# Designing a minibinder for a Kribbella lectin domain

The target is a ricin B lectin domain-containing protein from Kribbella, or possibly one domain of it. The site consists mostly of loops, where exposed hydrophobic side chains lie among polar and charged ones.

Target sequence: MPAAADPPERPIILNLVNQHSGLCLTATDASQSFAVLQLPCNGSYAQKWQSEWLWPYMMDLQHGRCLTALPGTSALQTTECSWKRPGQPRDPKQDWAYDGGSAPTKFANGGLCLGVLPGNSWARRLDCNTGPAVTWYR

Starting design, an 80-residue helical minibinder: MVEKILELLDEVEKSNDEKEIIKLLREVYELAEEEFRGNEYLVAIAAMTKGKVDNYIDDGGDSHKETAEFIKDTIKYYTQ

Co-folded model of the target and the binder:
Amino acid sequence: MPAAADPPERPIILNLVNQHSGLCLTATDASQSFAVLQLPCNGSYAQKWQSEWLWPYMMDLQHGRCLTALPGTSALQTTECSWKRPGQPRDPKQDWAYDGGSAPTKFANGGLCLGVLPGNSWARRLDCNTGPAVTWYR
Amino acid sequence: MVEKILELLDEVEKSNDEKEIIKLLREVYELAEEEFRGNEYLVAIAAMTKGKVDNYIDDGGDSHKETAEFIKDTIKYYTQ
Repeated sequence: MPAAADPPERPIILNLVNQHSGLCLTATDASQSFAVLQLPCNGSYAQKWQSEWLWPYMMDLQHGRCLTALPGTSALQTTECSWKRPGQPRDPKQDWAYDGGSAPTKFANGGLCLGVLPGNSWARRLDCNTGPAVTWYR
Repeated sequence: MVEKILELLDEVEKSNDEKEIIKLLREVYELAEEEFRGNEYLVAIAAMTKGKVDNYIDDGGDSHKETAEFIKDTIKYYTQ
């Protein structure tokens, strides 16, 4: 919790492995326009994502930026995390719904799910019924 | 050292010199990396600090005082 009045007790650290590819969700930096990729899992902080069960942002631990659905497209980027005060609505572009106790897990935003098409490296929002490509071990 | 980081953030809040502010924020980032990145729980401080410092330097809309206050609040949240 950056500036909230009642901080959460403990954040969740997600190490997201795509069920189809076995590759890890990876944040990039400005040299790759903050694109979000799947890459071989290497344990780096760019592949570790902080979230909270009741406030499900997804912030990469290398750059401190939040997974963001870009308006009008299926594309994703990391952007500055939109931390809100208590009682204010969360930024819908950075609000990722998932089941807290289930694995493997889908991560939904705006009725679509975080995934990577087979044969691709670029993460996108896809139809949530796409199958293993939108399902992640955590 | 957490005390040094907090001192630098106080200096950020007091300064009106953009070049000094950027220098101080870069020092804050470097110390936060050294102090917190090696701890699985506290690494969030280093990550959030980097994100806020980068946003300030890239003219993301927050004042230097807001940036410093956010980083101080983050340290407080994760270390208490």

The binder's helix 3 initially lies against target Y45, M59, L61, H63, E80 and W83, with helices 2 and 4 adding contacts. Each mutant is built on the best design so far, called the working design, and compared with it. All structures and binding changes here are computed by a model, and none is measured experimentally.

## 1. R37Q/Y77F

What happens with R37Q in helix 2 and Y77F in helix 4?

Prediction: Modelled binding is much weaker, and the mutant cannot be placed reliably. Binder R37 originally rests on target Y45 and hydrogen bonds to Y45 and the L61 backbone, while binder Y77 touches target P8. Glutamine is shorter and uncharged, and phenylalanine lacks the hydroxyl, so either could be responsible.

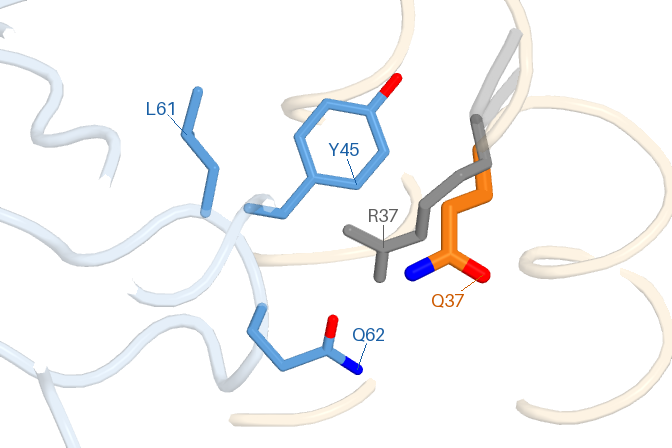
R37Q near target Y45, L61 and Q62, with the old side chain gray, the new one orange and target residues blue. These views use one predicted model apiece and draw its polar contacts as dashes; the text follows the consensus of the predictions, so the two can differ.

## 2. E30K

Does reversing a charge in helix 2 with E30K matter?

Prediction: The modelled interaction is essentially unchanged. Neither glutamate nor lysine keeps a contact with the target here, which probably explains the indifference. The mutation is not kept.

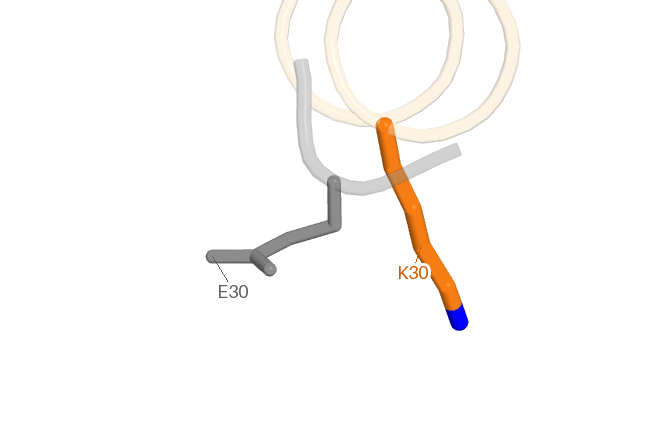
E30K, with no target residue close enough to draw.

## 3. E40W/A44L

How does the binder respond to E40W in a loop and A44L in helix 3?

Prediction: The computed effect is strongly negative, leaving no dependable complex. Binder E40 has no lasting contact, and A44 only grazes target Q50 and L61. Both replacements add bulk, so crowding is plausible, especially where alanine already reaches the target.

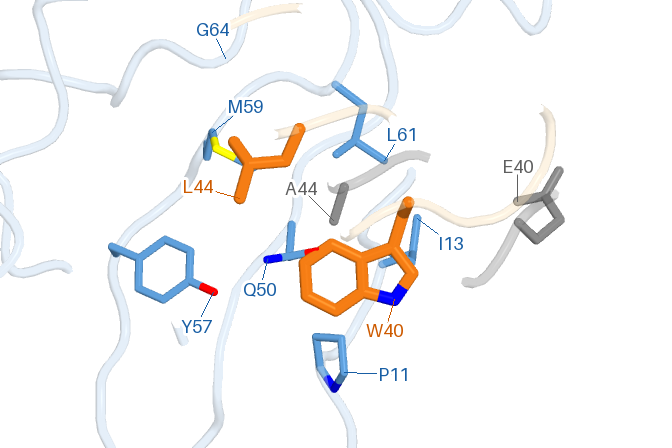
E40W/A44L overlaid on the earlier pose, near target I13, Q50 and L61.

## 4. A44I/F70L/Y77N

What follows from A44I in helix 3 together with F70L/Y77N in helix 4?

Prediction: Expected binding is far weaker, with no clear docking position. Two binder rings disappear: F70, which lies against target W83, and Y77, which meets target P8. Losing these flat surfaces may hurt, as may fitting a branched isoleucine into alanine's space.

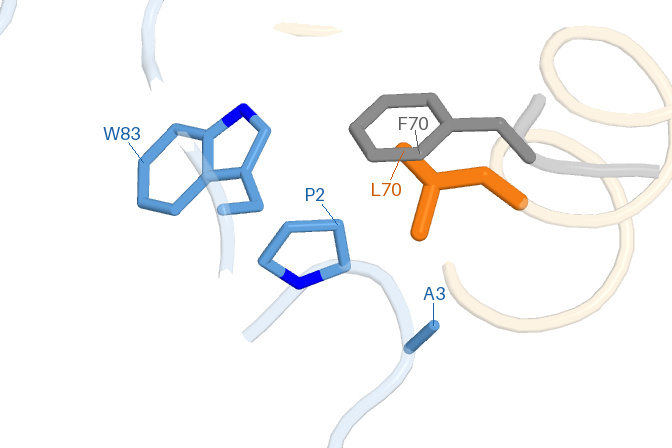
F70L superimposed on the earlier pose, beside target P2, A3 and W83.

## 5. K50H/K52Y/N55R

What if three polar positions in helix 3 change through K50H/K52Y/N55R?

Prediction: The modelled interaction gets much weaker, and its geometry becomes uncertain. In the working design, binder K50 leans on target H63, while binder K52 forms a salt bridge and N55 a hydrogen bond with target E80. Tyrosine cannot supply that salt bridge, but this mutant does not separate the three effects.

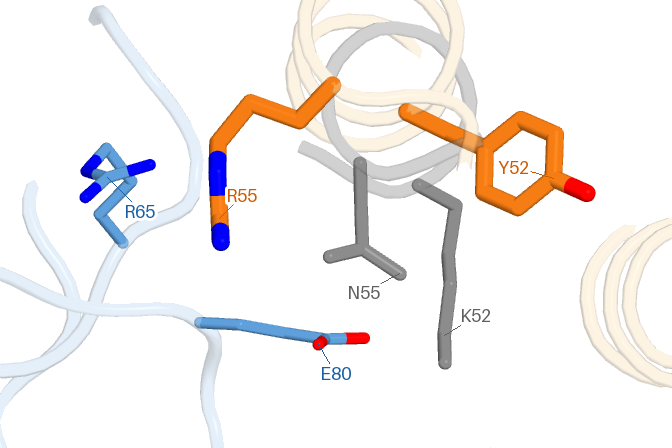
K52Y/N55R laid over the earlier pose, with target R65 and E80.

## 6. Y41W/A47W/D73V

How do Y41W/A47W in helix 3 and D73V in helix 4 fare?

Prediction: Computed binding is much weaker, without a trustworthy pose. Binder Y41 contacts target P11, binder A47 sits against target L61, and binder D73 has no regular partner. Tryptophan may be too large for position 47, although the other mutations could contribute.

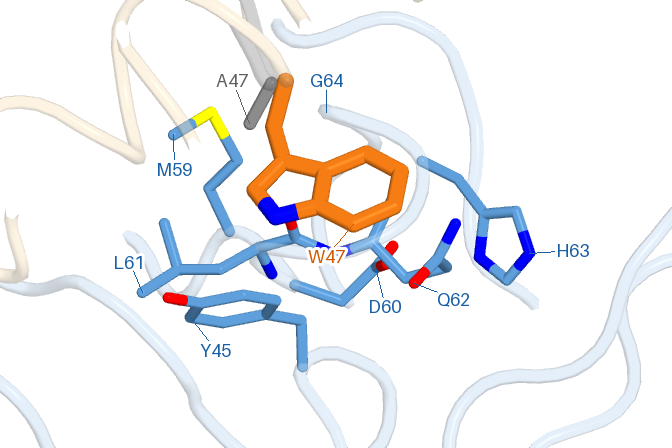
A47W placed on the earlier pose, among target Y45, M59, L61 and H63.

## 7. F70Y

What does adding one hydroxyl in helix 4, with F70Y, do?

Prediction: The expected effect is negative. The ring leaves target W83 for K84 and R85. Elsewhere, binder V43 gains contact with target L61, and binder Y78 loses target P11. The polar hydroxyl may be a poor fit where phenylalanine meets the tryptophan.

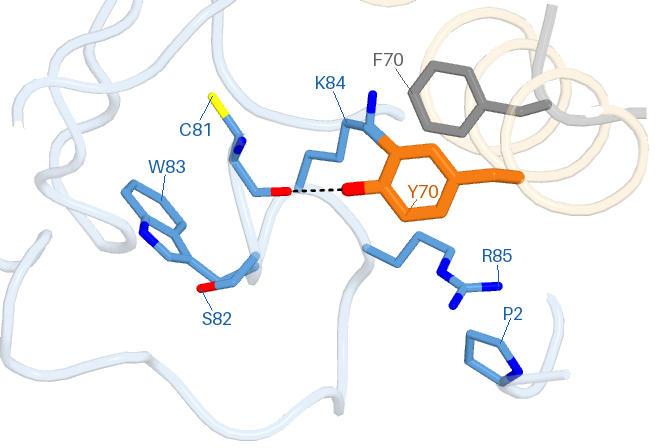
F70Y with target W83, K84 and R85.

## 8. R37H/E40I/Y78F

What comes of R37H in helix 2, E40I in the following loop and Y78F in helix 4?

Prediction: Modelled binding is far weaker, and no convincing complex forms. Histidine lacks the reach of binder R37 toward the target L61 backbone, and phenylalanine cannot make the hydrogen bond from binder Y78 to target Q50. Both mutants lacking R37 fare badly, though neither isolates it.

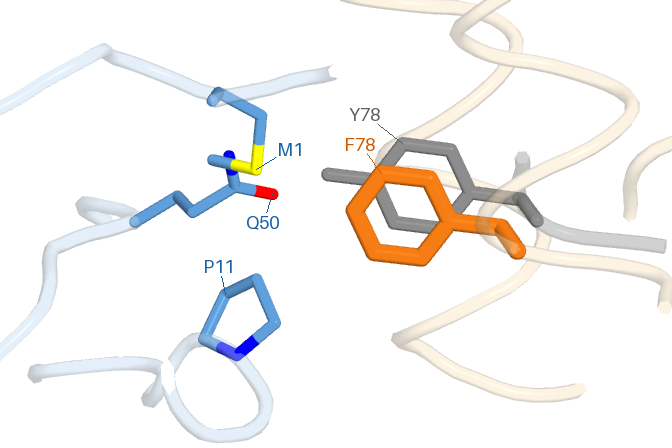
Y78F beside target M1, P11 and Q50.

## 9. K50R/N55D

Does the chemically similar pair K50R/N55D in helix 3 make a difference?

Prediction: There is a large negative effect on computed binding, and the binder's placement is unresolved. Aspartate puts a negative charge where binder N55 hydrogen bonds to target E80, suggesting repulsion. Arginine keeps the charge at binder position 50 but may fit differently against target H63.

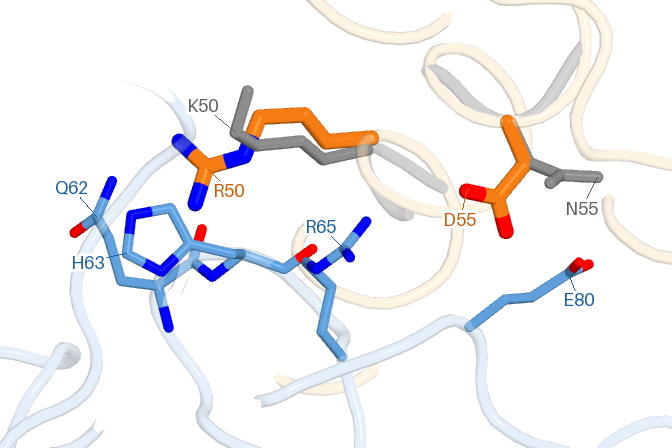
K50R/N55D overlaid on the earlier pose, near target H63, R65 and E80.

## 10. K50H

What does K50H in helix 3 do by itself?

Prediction: The modelled interaction gets much weaker, again without a reliable pose. This mutation alone could therefore account for mutant 5. Lysine's flexible, charged side chain may suit the surface at target H63 better than a short, mostly neutral ring, although that contact hardly explains so large a loss.

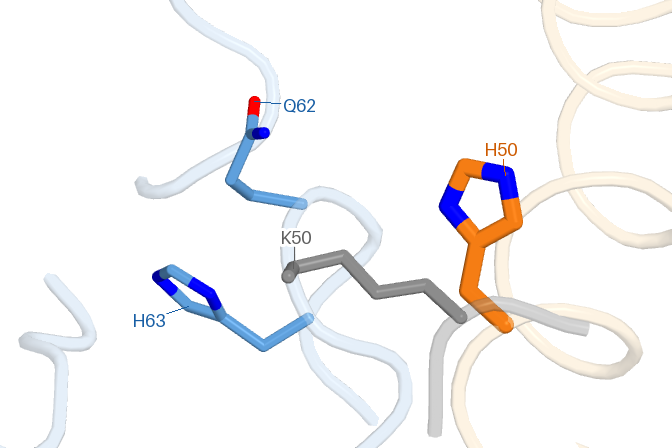
K50H next to target Q62 and H63.

## 11. Y77W

How does a larger ring in helix 4, Y77W, affect the design?

Prediction: Computed binding is stronger, and this becomes the working design. Where tyrosine touches only target P8, tryptophan spreads over M1, A3, D6, P7 and P8 and hydrogen bonds to the M1 backbone. Aromatic faces pair well with prolines, and this broader contact apparently outweighs binder Y78 losing target P11 and Q50.

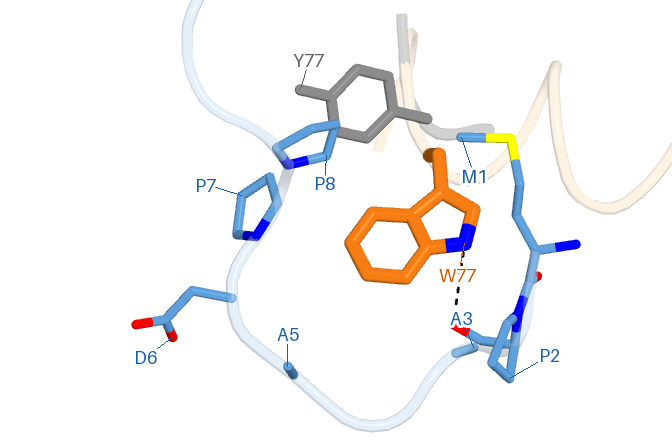
Y77W with target M1, A3, D6, P7 and P8.

## 12. M48K

What happens when M48K introduces a charge into helix 3?

Prediction: Expected binding is weaker. Lysine keeps methionine's contacts with target M59 and W83, adding a salt bridge to E52 and a hydrogen bond to Y57. Removing water from a charge beside hydrophobic residues may cost more than those bonds return.

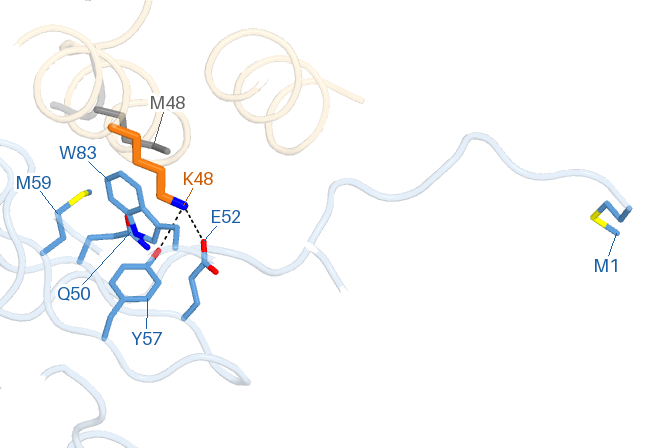
M48K among target E52, Y57, M59 and W83.

## 13. V43P/A47S/W77Y

What results from V43P/A47S in helix 3 plus the reversion W77Y?

Prediction: The modelled effect is strongly negative, with no well-defined complex. The reversion gives up tryptophan's spread over the target's N-terminus. Proline may also distort the helix where binder V43 meets target Y45, and serine brings a polar group toward hydrophobic target L61.

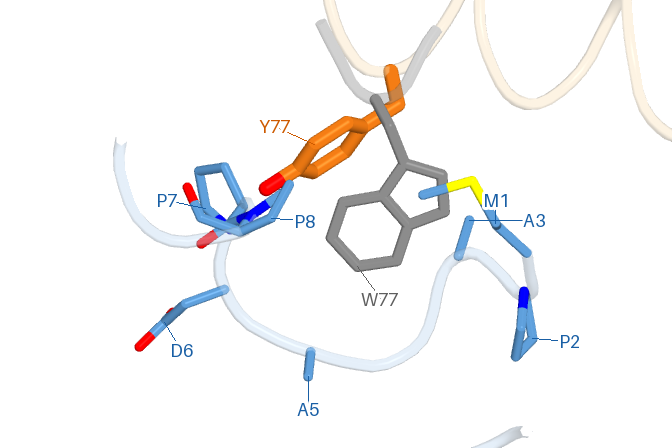
W77Y superimposed on the earlier pose, near target M1, P7 and P8.

## 14. Y41M/K52H/F70V

How do Y41M/K52H in helix 3 and F70V in helix 4 play out?

Prediction: Computed binding is far weaker, and the arrangement is uncertain. All three replaced residues have target partners: Y41 touches R10 and P11, K52 pairs with E80, and F70 meets W83. Losing two rings and a charge could undermine several patches at once.

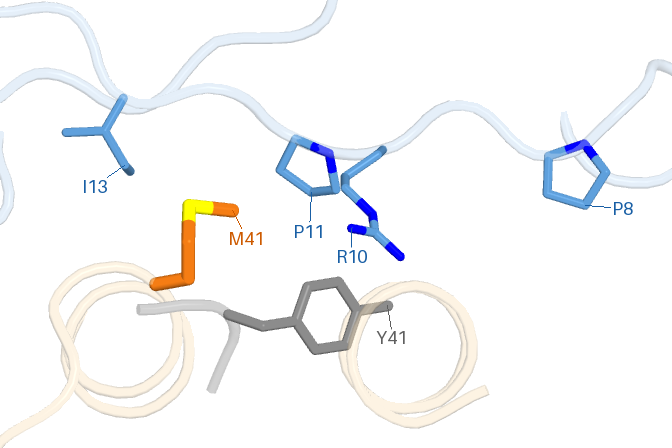
Y41M with target P8, R10, P11 and I13.

## 15. M48L

What about exchanging one hydrophobic residue for another in helix 3, with M48L?

Prediction: The modelled interaction gets weaker. Leucine still touches target M59 and W83, so the contacts do not explain the loss. Taken with M48K, it suggests a preference for a side chain that is both nonpolar and unbranched.

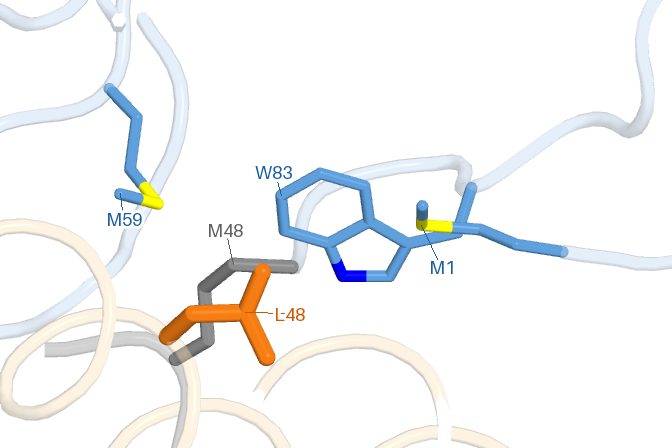
M48L beside target M1, M59 and W83.

## 16. E33D/V43A/W77Y

What happens with E33D in helix 2, V43A in helix 3 and the reversion W77Y?

Prediction: Expected binding is stronger, and all three mutations enter the working design. The binder shifts, with its A43 still on target Y45, its Y77 on target P11 instead of the N-terminal residues, and position 33 still lacking a partner. Binder R37 gains packing and a backbone hydrogen bond at target Q62, and binder E40 reaches target I13. In exchange, binder Y41, K50 and K52 lose target P11, Q62 and E80, respectively.

The smaller alanine may let the helix settle differently. Only E33D/V43A now distinguishes this design from the start, but neither mutation is tested alone.

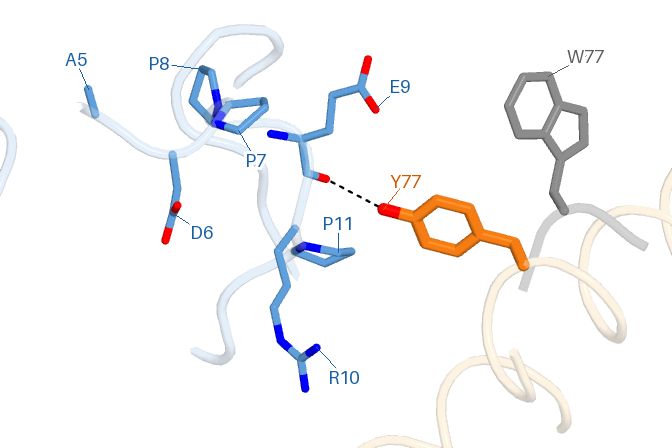
W77Y near target P7, P8, R10 and P11.

## 17. E18K/D59E

Do E18K in helix 2 and D59E in a loop change anything?

Prediction: The computed effect is positive, and both are carried forward. Neither position holds a target contact before or after, so contacts offer no explanation. An indirect effect of charge or conformation is possible.

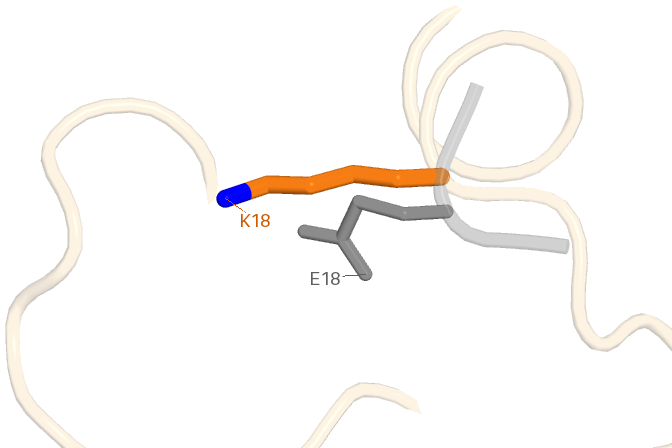
E18K, with no target residue near enough to show.

## What the predictions favor

The best design overall is mutant 17, which carries E18K/E33D/V43A/D59E relative to the start. Its predicted binding is much stronger than the starting design's, and its interface is modelled with confidence.

Final sequence: MVEKILELLDEVEKSNDKKEIIKLLREVYELADEEFRGNEYLAAIAAMTKGKVDNYIDEGGDSHKETAEFIKDTIKYYTQ

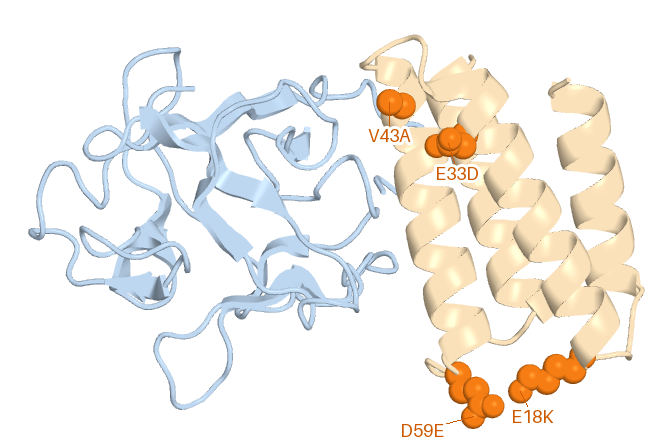
The final complex, with the target pale blue, the binder pale orange and side chains that differ from the start as orange spheres.

The predictions favor small side chains along helix 3, with binder A43 against target Y45 and binder A47 against target L61. Beside them, binder M48 and F70 form a hydrophobic patch on target W83 and M1, with M48 also covering target M59. Single mutations give the clearest guidance: methionine over lysine or leucine at 48, phenylalanine over tyrosine at 70, and lysine over histidine at 50, facing target H63.

Polar contacts surround this center, though their individual worth is untested. Binder R37 hydrogen bonds to target Y45, L61 and Q62, and binder E40 forms a salt bridge with target K48. Binder N55 and Y78 hydrogen bond to target E80 and Q50, respectively. Binder position 77 suits an aromatic ring near the target's proline-rich N-terminus: tryptophan is favored in the starting background, while the best design has tyrosine.

On the less direct evidence of combined mutations, the predictions discourage bulk at binder positions 44 and 47, proline at 43, a shorter replacement for R37, and a negative charge at 55 opposite target E80.